# Redesigning a minibinder against a bacterial nucleotidyltransferase domain

The target was a bacterial polymerase beta nucleotidyltransferase domain-containing protein.

Target sequence: MISVSEGQLKIILDIIREFVPHCEVRAFGSRYKWTAKVYSDLDLSIEGEDKLDWTLMENIQEAFQESDLPFRVDILDWNAISPEFKKVIEQGYEVIYTA

Starting binder sequence: ERYKLRVTIYFFDKDGELDYSKTYDPDQVEAFLFDENGNELTNLEDVIERAKELAKELVEEKGFNGYSLIIYNDDGEPVYEDEDLPEYVRLRRR

Co-folded model of the target and the binder:
Amino acid sequence: MISVSEGQLKIILDIIREFVPHCEVRAFGSRYKWTAKVYSDLDLSIEGEDKLDWTLMENIQEAFQESDLPFRVDILDWNAISPEFKKVIEQGYEVIYTA
Amino acid sequence: ERYKLRVTIYFFDKDGELDYSKTYDPDQVEAFLFDENGNELTNLEDVIERAKELAKELVEEKGFNGYSLIIYNDDGEPVYEDEDLPEYVRLRRR
């Protein structure tokens, strides 16, 4: 389960709905309960029917960067990563949005 | 002396091709360069040790398999670099 406030989740979901409303989005990453000494970031996997356009990915990343979220959000395209990295994600994720 | 850190973590596939990477710029890891009492690390050897700890922990926590890091001095000059990549990637680059 990702550790974000209700307001933070709304910001995340609003961006997803604006740019990729037809995709399934998974939050992954092994640990977001790190000590105060390490930044907690959020990793999102976005799965559409096909590879996502590079410009769309840049616009989503920019939207997260310009948001009021106090942590960094990184996105990747499920259809553009290797089978090996898919296995990494499949070991621990939460679906936060589905079309 | 104040130091700044940049860390990049990598995931290489089984063929040794870079699949995905993440770079943490100095402002994103600034808080890591403090000791347990909240004092900024000012000794380069201590900063190096802490930077490697961060890099290794990020690699493990994110499921990645390599890293590189650069430490800069207060003037913005690189003073230390390190890299830890899978052996099959290092051999391929030779």
């Amino acid at each position: 389960m990702i550790s974000v406030s209700e307001g933070q989740l709304k910001i995340i979901l609003d961006i997803i709905r604006e740019f990729v409303p037809h995709c399934e989005v998974r939050a992954f990453g092994s640990r977001y309960k790190w000590t105060a000494k390490v930044y907690s970031d959020l990793d999102l996997s976005i799965e559409g029917e096909d590879k996502l356009d590079w410009t769309l990915m840049e616009n989503i990343q920019e939207a997260f960067q310009e948001s009021d979220l106090p942590f960094r959000v990184d996105i990747l395209d499920w259809n553009a990563i290797s089978p090996e990295f898919k296995k990494v994600i499949e070991q621990g994720y939460e679906v936060i949005y589905t079309a | 002396e104040r130091y700044k850190l940049r860390v990049t973590i990598y995931f290489f596939d089984k063929d040794g091709e870079l699949d995905y990477s993440k770079t943490y710029d100095p402002d994103q890891v600034e808080a890591f360069l403090f000791d347990e009492n909240g004092n900024e690390l000012t000794n380069l050897e201590d900063v190096i040790e802490r930077a490697k700890e961060l890099a290794k922990e990020l690699v493990e926590e994110k499921g990645f398999n390599g890293y590189s890091l650069i430490i800069y001095n207060d003037d913005g000059e690189p003073v230390y670099e390190d890299e830890d990549l899978p052996e099959y990637v290092r051999l391929r680059r030779r």

All structures and outcomes were computed rather than measured, with each effect judged by comparing predicted interfaces.

## Round 1: T23→I, D27→W, V29→F, A31→D

Binder T23, in strand 2, made a backbone hydrogen bond to target R72. In the following loop, D27 had no steady contact, while V29 and A31 grazed target Y39 and K37, respectively. The substituted complex was predicted to be far looser than the starting one. No reliable pose emerged to single out a cause, and the starting design was retained.

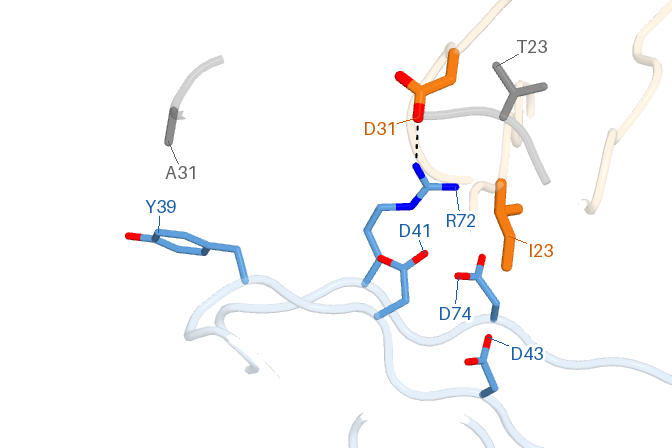
T23→I and A31→D near target Y39 and R72, with old side chains gray, new ones orange and target residues blue. In every panel, a dashed line is a polar contact in that particular model; the text counts only contacts that most of the models share.

## Round 2: K22→R, K56→E

Binder K22, in strand 2, formed salt bridges with target D41, D43 and D74; K56, in helix 1, had no steady contact. The pair was a probable large impairment and was discarded. The binder could not be placed confidently. Arginine preserves positive charge whereas K56→E reverses it, but their effects were not separated.

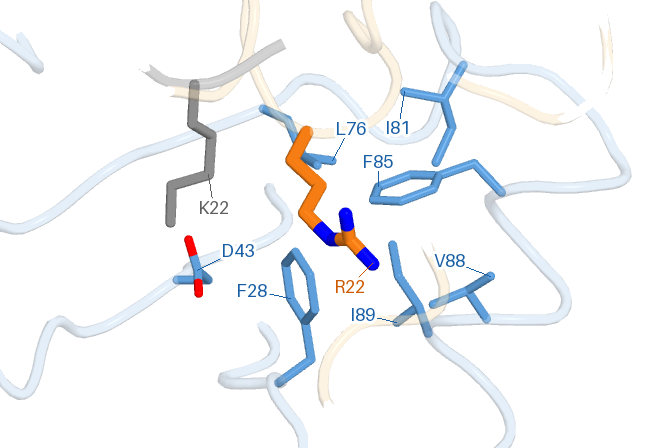
K22→R, with the variant laid onto the earlier pose, near target F28, D43 and F85.

## Round 3: D13→V, K22→I

Binder loop residue D13 grazed target S82 and E84, and K22 engaged the target's aspartate cluster. Predicted binding fell sharply, leaving no dependable pose, and neither substitution was kept. Losing the salt bridges was a plausible cause, although D13→V may have contributed.

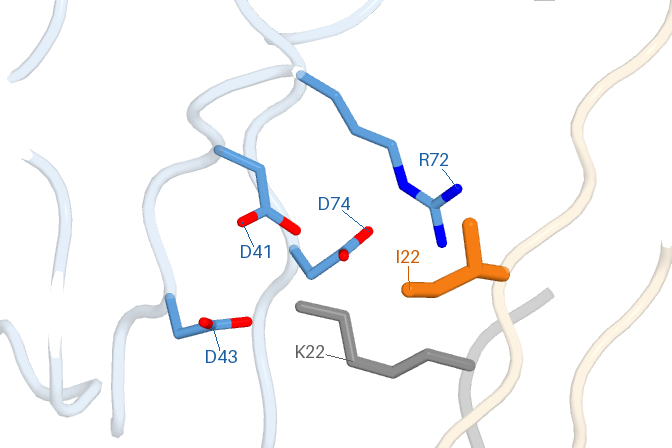
K22→I, with the variant laid onto the earlier pose, beside target D41, D43 and D74.

## Round 4: V29→L, A31→P, K62→Y, G63→Q

Binder K62, in helix 1, formed salt bridges with target D41 and D43. Loop residues V29, A31 and G63 only brushed target Y39, K37 and V88, respectively. The substituted binder was predicted to stick better and became the best design so far.

The pose shifted. Y62 packed against target F28 and F85 and hydrogen-bonded to D43, P31 met target Y39, and Q63 met target V88. L29 had no steady contact, and binder F11 lost its packing. Tyrosine plausibly suited this boundary between aromatic and acidic surfaces, though no substitution could be credited alone.

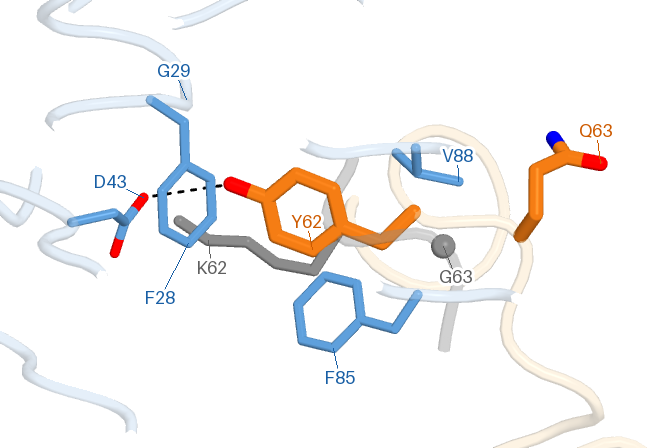
K62→Y and G63→Q near target F28, D43, F85 and V88, with the old binder laid onto the new pose.

## Round 5: K22→I

Binder K22 still paired with the target's aspartates, close to the like charge of target R72. The predicted verdict on isoleucine was unfavorable, so lysine stayed. I22 only grazed target R72 and D74, and binder F34 lost its packing against target Y39. The salt bridges apparently outweighed any repulsion from R72.

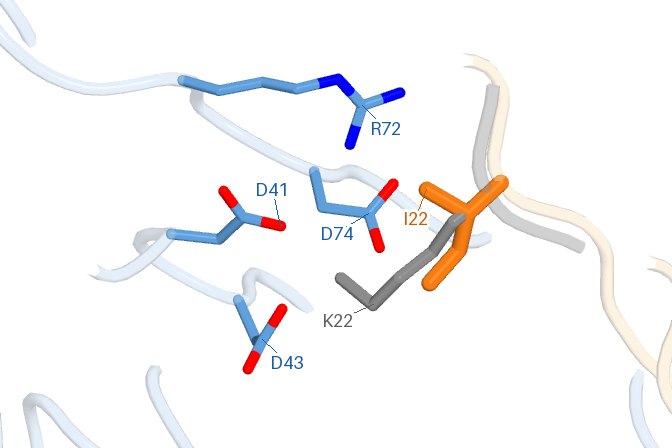
K22→I beside target D41, D43, R72 and D74.

## Round 6: L54→I

Binder L54, in helix 1, had no steady target contact. The modelled complex was about as tight as with the best design so far, and the substitution was set aside. I54 also stayed off the interface, and a new backbone hydrogen bond between binder E36 and target K37 brought no evident benefit.

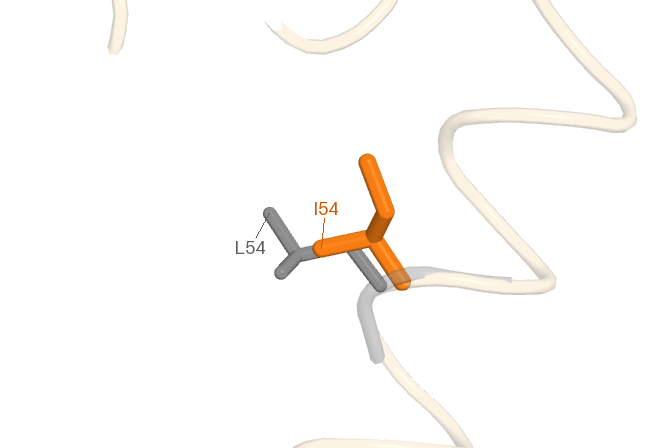
L54→I, with no target residue close enough to draw.

## Round 7: T23→S, P31→A

Binder T23 hydrogen-bonded to target R72 through its backbone, and P31 rested against target Y39. Together the substitutions were a probable wash and were not kept. S23 preserved the bond, which needs no particular side chain. A31 only brushed Y39, and binder F34 lost its packing there, without apparent net cost.

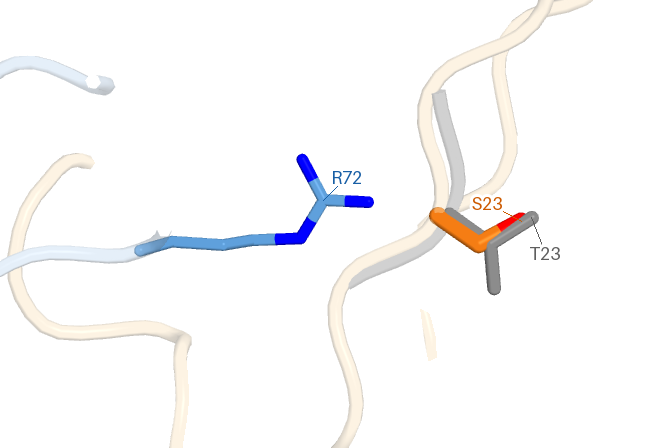
T23→S beside target R72.

## Round 8: E30→N, D74→E

In the binder's loops, E30 lay against target Y39, while the binder's own D74 had no steady contact. Predicted binding rose, and both substitutions were carried forward.

N30 merely grazed target R72, and E74 remained off the interface. However, binder Q28 gained packing against target Q65 and a hydrogen bond to R72, and binder L29 reached target Y39, while binder D19 and Y24 lost some packing. The loop around N30 may have settled more favorably, but neither substitution was tested alone.

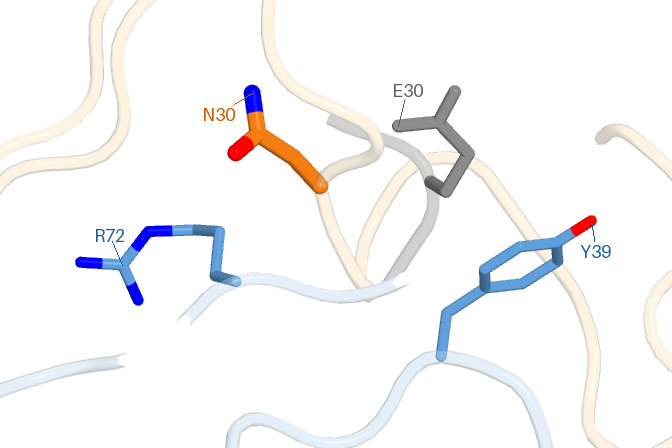
E30→N near target Y39 and R72.

## Round 9: K22→A, T23→R

Binder K22 bridged the target's aspartates, and the T23 backbone held target R72. The variant was predicted to stick far worse than the best design so far and was dropped. It had no reliable pose. Alanine cannot form salt bridges, and the new arginine may also have repelled target R72.

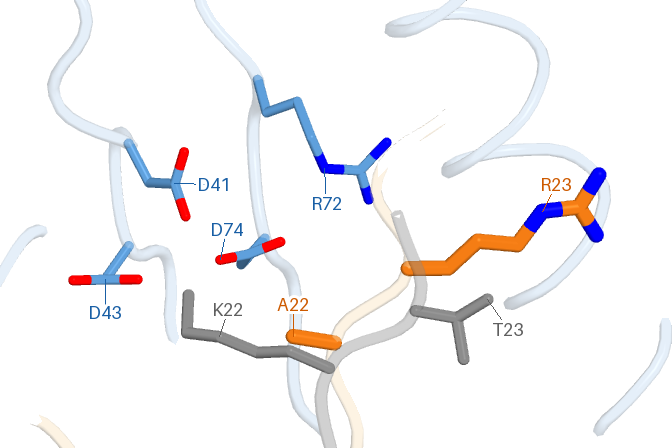
K22→A and T23→R near target D41, D43, R72 and D74.

## Round 10: D13→N

Binder D13 by now had no steady target contact. The computed verdict on asparagine was favorable, and it was kept. N13 made no steady contact either, but binder E61 gained packing against target G29 and a hydrogen bond to the S30 backbone. Binder D19 and Y62 lost some contacts. Removing a negative charge may have helped against an acidic site, although the contacts offered no clear explanation.

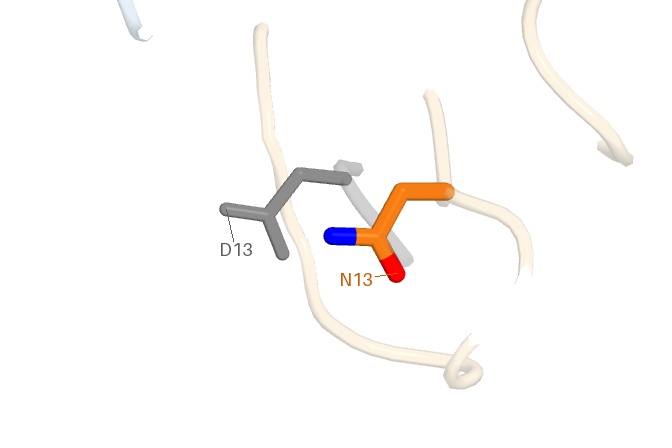
D13→N, with no target residue close enough to draw.

## Round 11: L29→D, F64→W

Binder L29 packed against target Y39 and P70, and loop residue F64 against target F85. The resulting complex was predicted to be far looser, and the pair was rejected. D29 only brushed target P70 and R72, whereas W64 still met F85. A carboxylate probably suited the nonpolar patch poorly, though the bulkier tryptophan could have shared the blame.

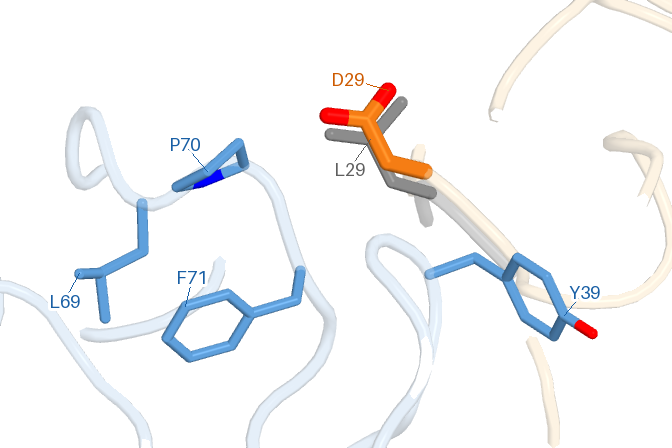
L29→D near target Y39, P70 and F71.

## Round 12: L29→V

Binder L29, still against target Y39 and P70, was shortened to valine. This was a probable wash, so leucine remained. V29 kept both partners and added target F71, suggesting that the patch accepted either aliphatic side chain.

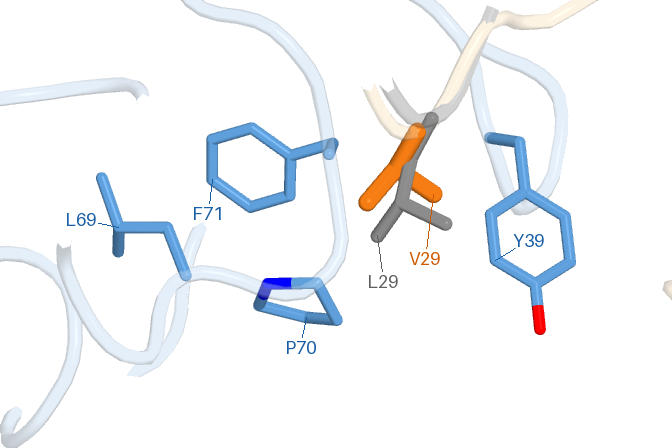
L29→V near target Y39, P70 and F71.

## Round 13: Y20→I, L29→E, E36→L, G38→V

Binder Y20, in strand 2, lay against target L76, I81 and F85. Among the loop residues, L29 met target Y39 and P70, E36 met target K37, and G38 grazed target V38 and Y39. Predicted binding dropped steeply, no trustworthy pose remained, and the set was discarded. Losing the aromatic ring and charging position 29 were both plausible, unseparated causes.

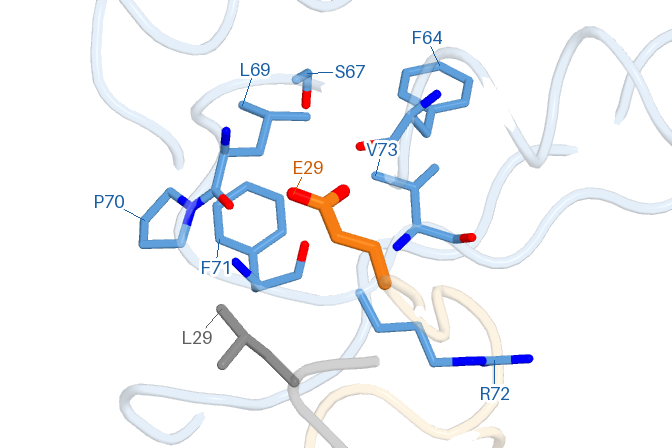
L29→E, with the variant laid onto the earlier pose, near target P70, F71 and R72.

## Round 14: K22→R, L54→I

Binder K22 paired with target D41, D43 and D74, while L54 lay off the interface. The binder bearing both substitutions was predicted to stick better and became the best design so far.

R22 kept the salt bridges and added packing against target R72, and binder Y62 gained contact with target F28, G29 and V88. Because L54→I alone had been neutral earlier, arginine was the likelier contributor, perhaps because its broad, flat guanidinium group can both bridge carboxylates and stack. The loss in round 2 may therefore have reflected K56→E or the earlier pose.

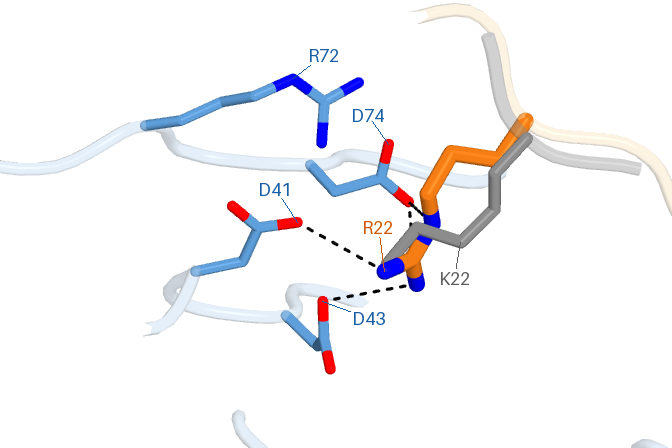
K22→R beside target D41, D43, R72 and D74.

## Round 15: P31→A

Binder P31 rested against target Y39. The predicted verdict on alanine was strongly unfavorable, and proline stayed. A31 still met Y39, but binder L29 lost its packing there, and target R72 lost its packing with R22 and its hydrogen bond with Q28. Proline's rigid ring may have organized the loop. Any such role depended on context, since this substitution had been tolerated alongside T23→S in round 7.

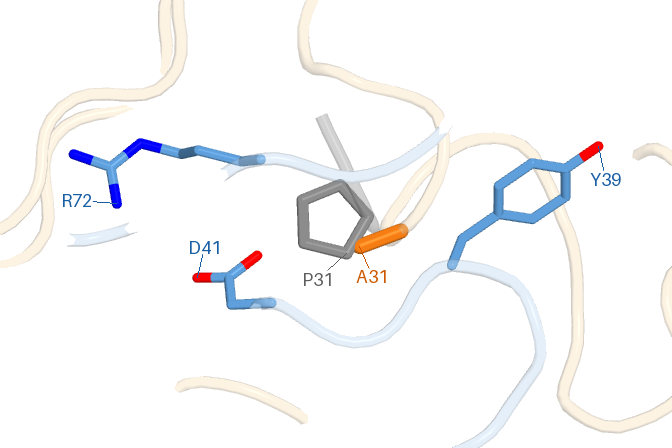
P31→A near target Y39, D41 and R72.

## Round 16: Y62→Q, F64→D

Binder Y62 touched target F28, G29, F85 and V88 and hydrogen-bonded to D43; binder F64 also met F85. The complex was predicted to be far looser, with no reliable pose, and the variant was dropped. Exchanging both rings for polar groups probably left the target's hydrophobic patch poorly covered.

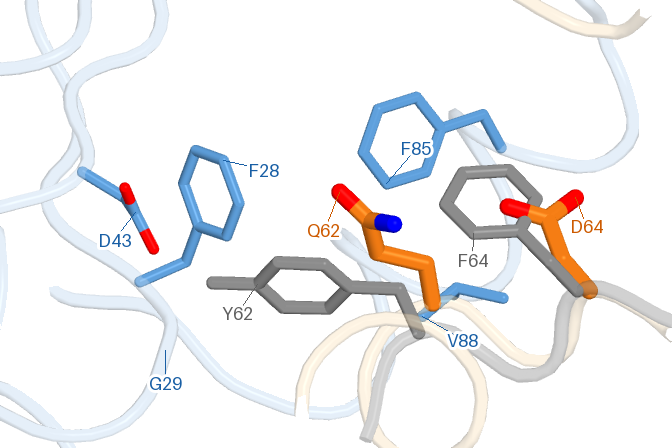
Y62→Q and F64→D, with the variant laid onto the earlier pose, near target F28, D43 and F85.

## Round 17: Y24→I, F34→S

Binder Y24, in strand 2, lay against target R72, and loop residue F34 against target Y39. The pair was a probable large impairment and was not kept. In a shifted pose, I24 only grazed R72, S34 had no steady contact, and binder R22 and Q28 lost their packing against R72. Either ring, or both, may have braced the interface.

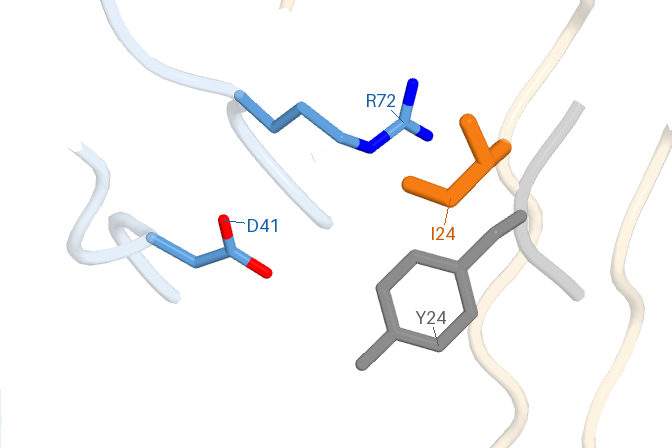
Y24→I near target D41 and R72.

## Round 18: D25→T

Binder loop residue D25 only brushed target Q65. With threonine, predicted binding fell far below that of the best design so far, so aspartate stayed. T25 brushed Q65 too, but binder Q28 lost its Q65 packing and its hydrogen bond to target R72, and R22 no longer packed against R72. Aspartate often stabilizes turns and may have positioned this loop.

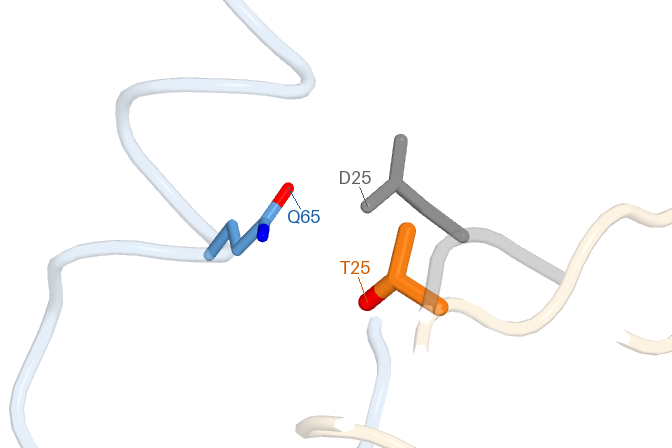
D25→T near target Q65.

## Round 19: R22→H, Y62→L

Binder R22 bridged the target's aspartates, while Y62 covered the patch around target F28 and F85 and bonded to D43. The variant was predicted to stick far worse, lacked a dependable pose and was rejected. Histidine is shorter and mostly uncharged, and leucine has neither ring nor hydroxyl, so both sites may have suffered.

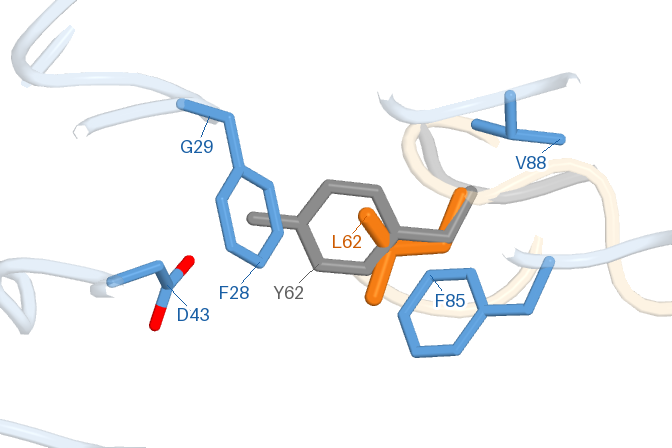
Y62→L, with the variant laid onto the earlier pose, near target F28, D43 and F85.

## The final design and what the target favors

The best design overall came from round 14 and was predicted to bind far better than the start. It carried D13→N, K22→R, V29→L, E30→N, A31→P, L54→I, K62→Y, G63→Q and D74→E.

Final binder sequence: ERYKLRVTIYFFNKDGELDYSRTYDPDQLNPFLFDENGNELTNLEDVIERAKEIAKELVEEYQFNGYSLIIYNEDGEPVYEDEDLPEYVRLRRR

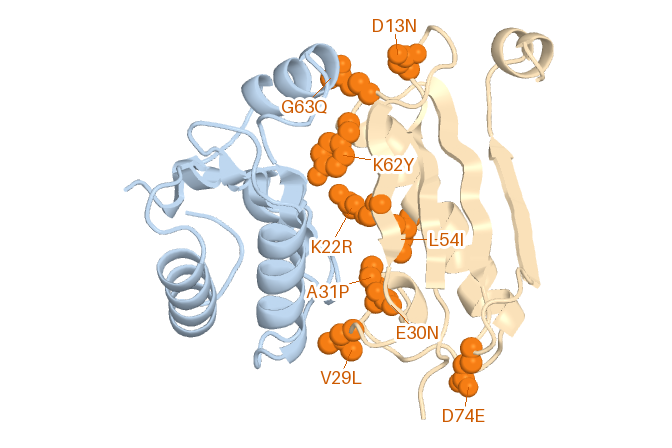
The final complex, with the target pale blue, the binder pale orange and side chains that differ from the start as orange spheres.

The predictions favored a long, positive side chain at binder position 22, facing target D41, D43 and D74, with arginine in the best design. Beside it, the backbone of position 23 held target R72. They also favored designs with aromatic rings at binder positions 20, 62 and 64 around target F85, at 24 against target R72, and at 34 against target Y39, although these were only changed in combination.

In the binder's loops, the predictions favored leucine or valine at 29, aspartate at 25, proline at 31 and asparagine at 13. They argued against removing the charge at 22, and against variants that placed an acid at 29 or stripped interface rings. Even a loop residue that scarcely touched the target, such as binder D25, could be costly to replace.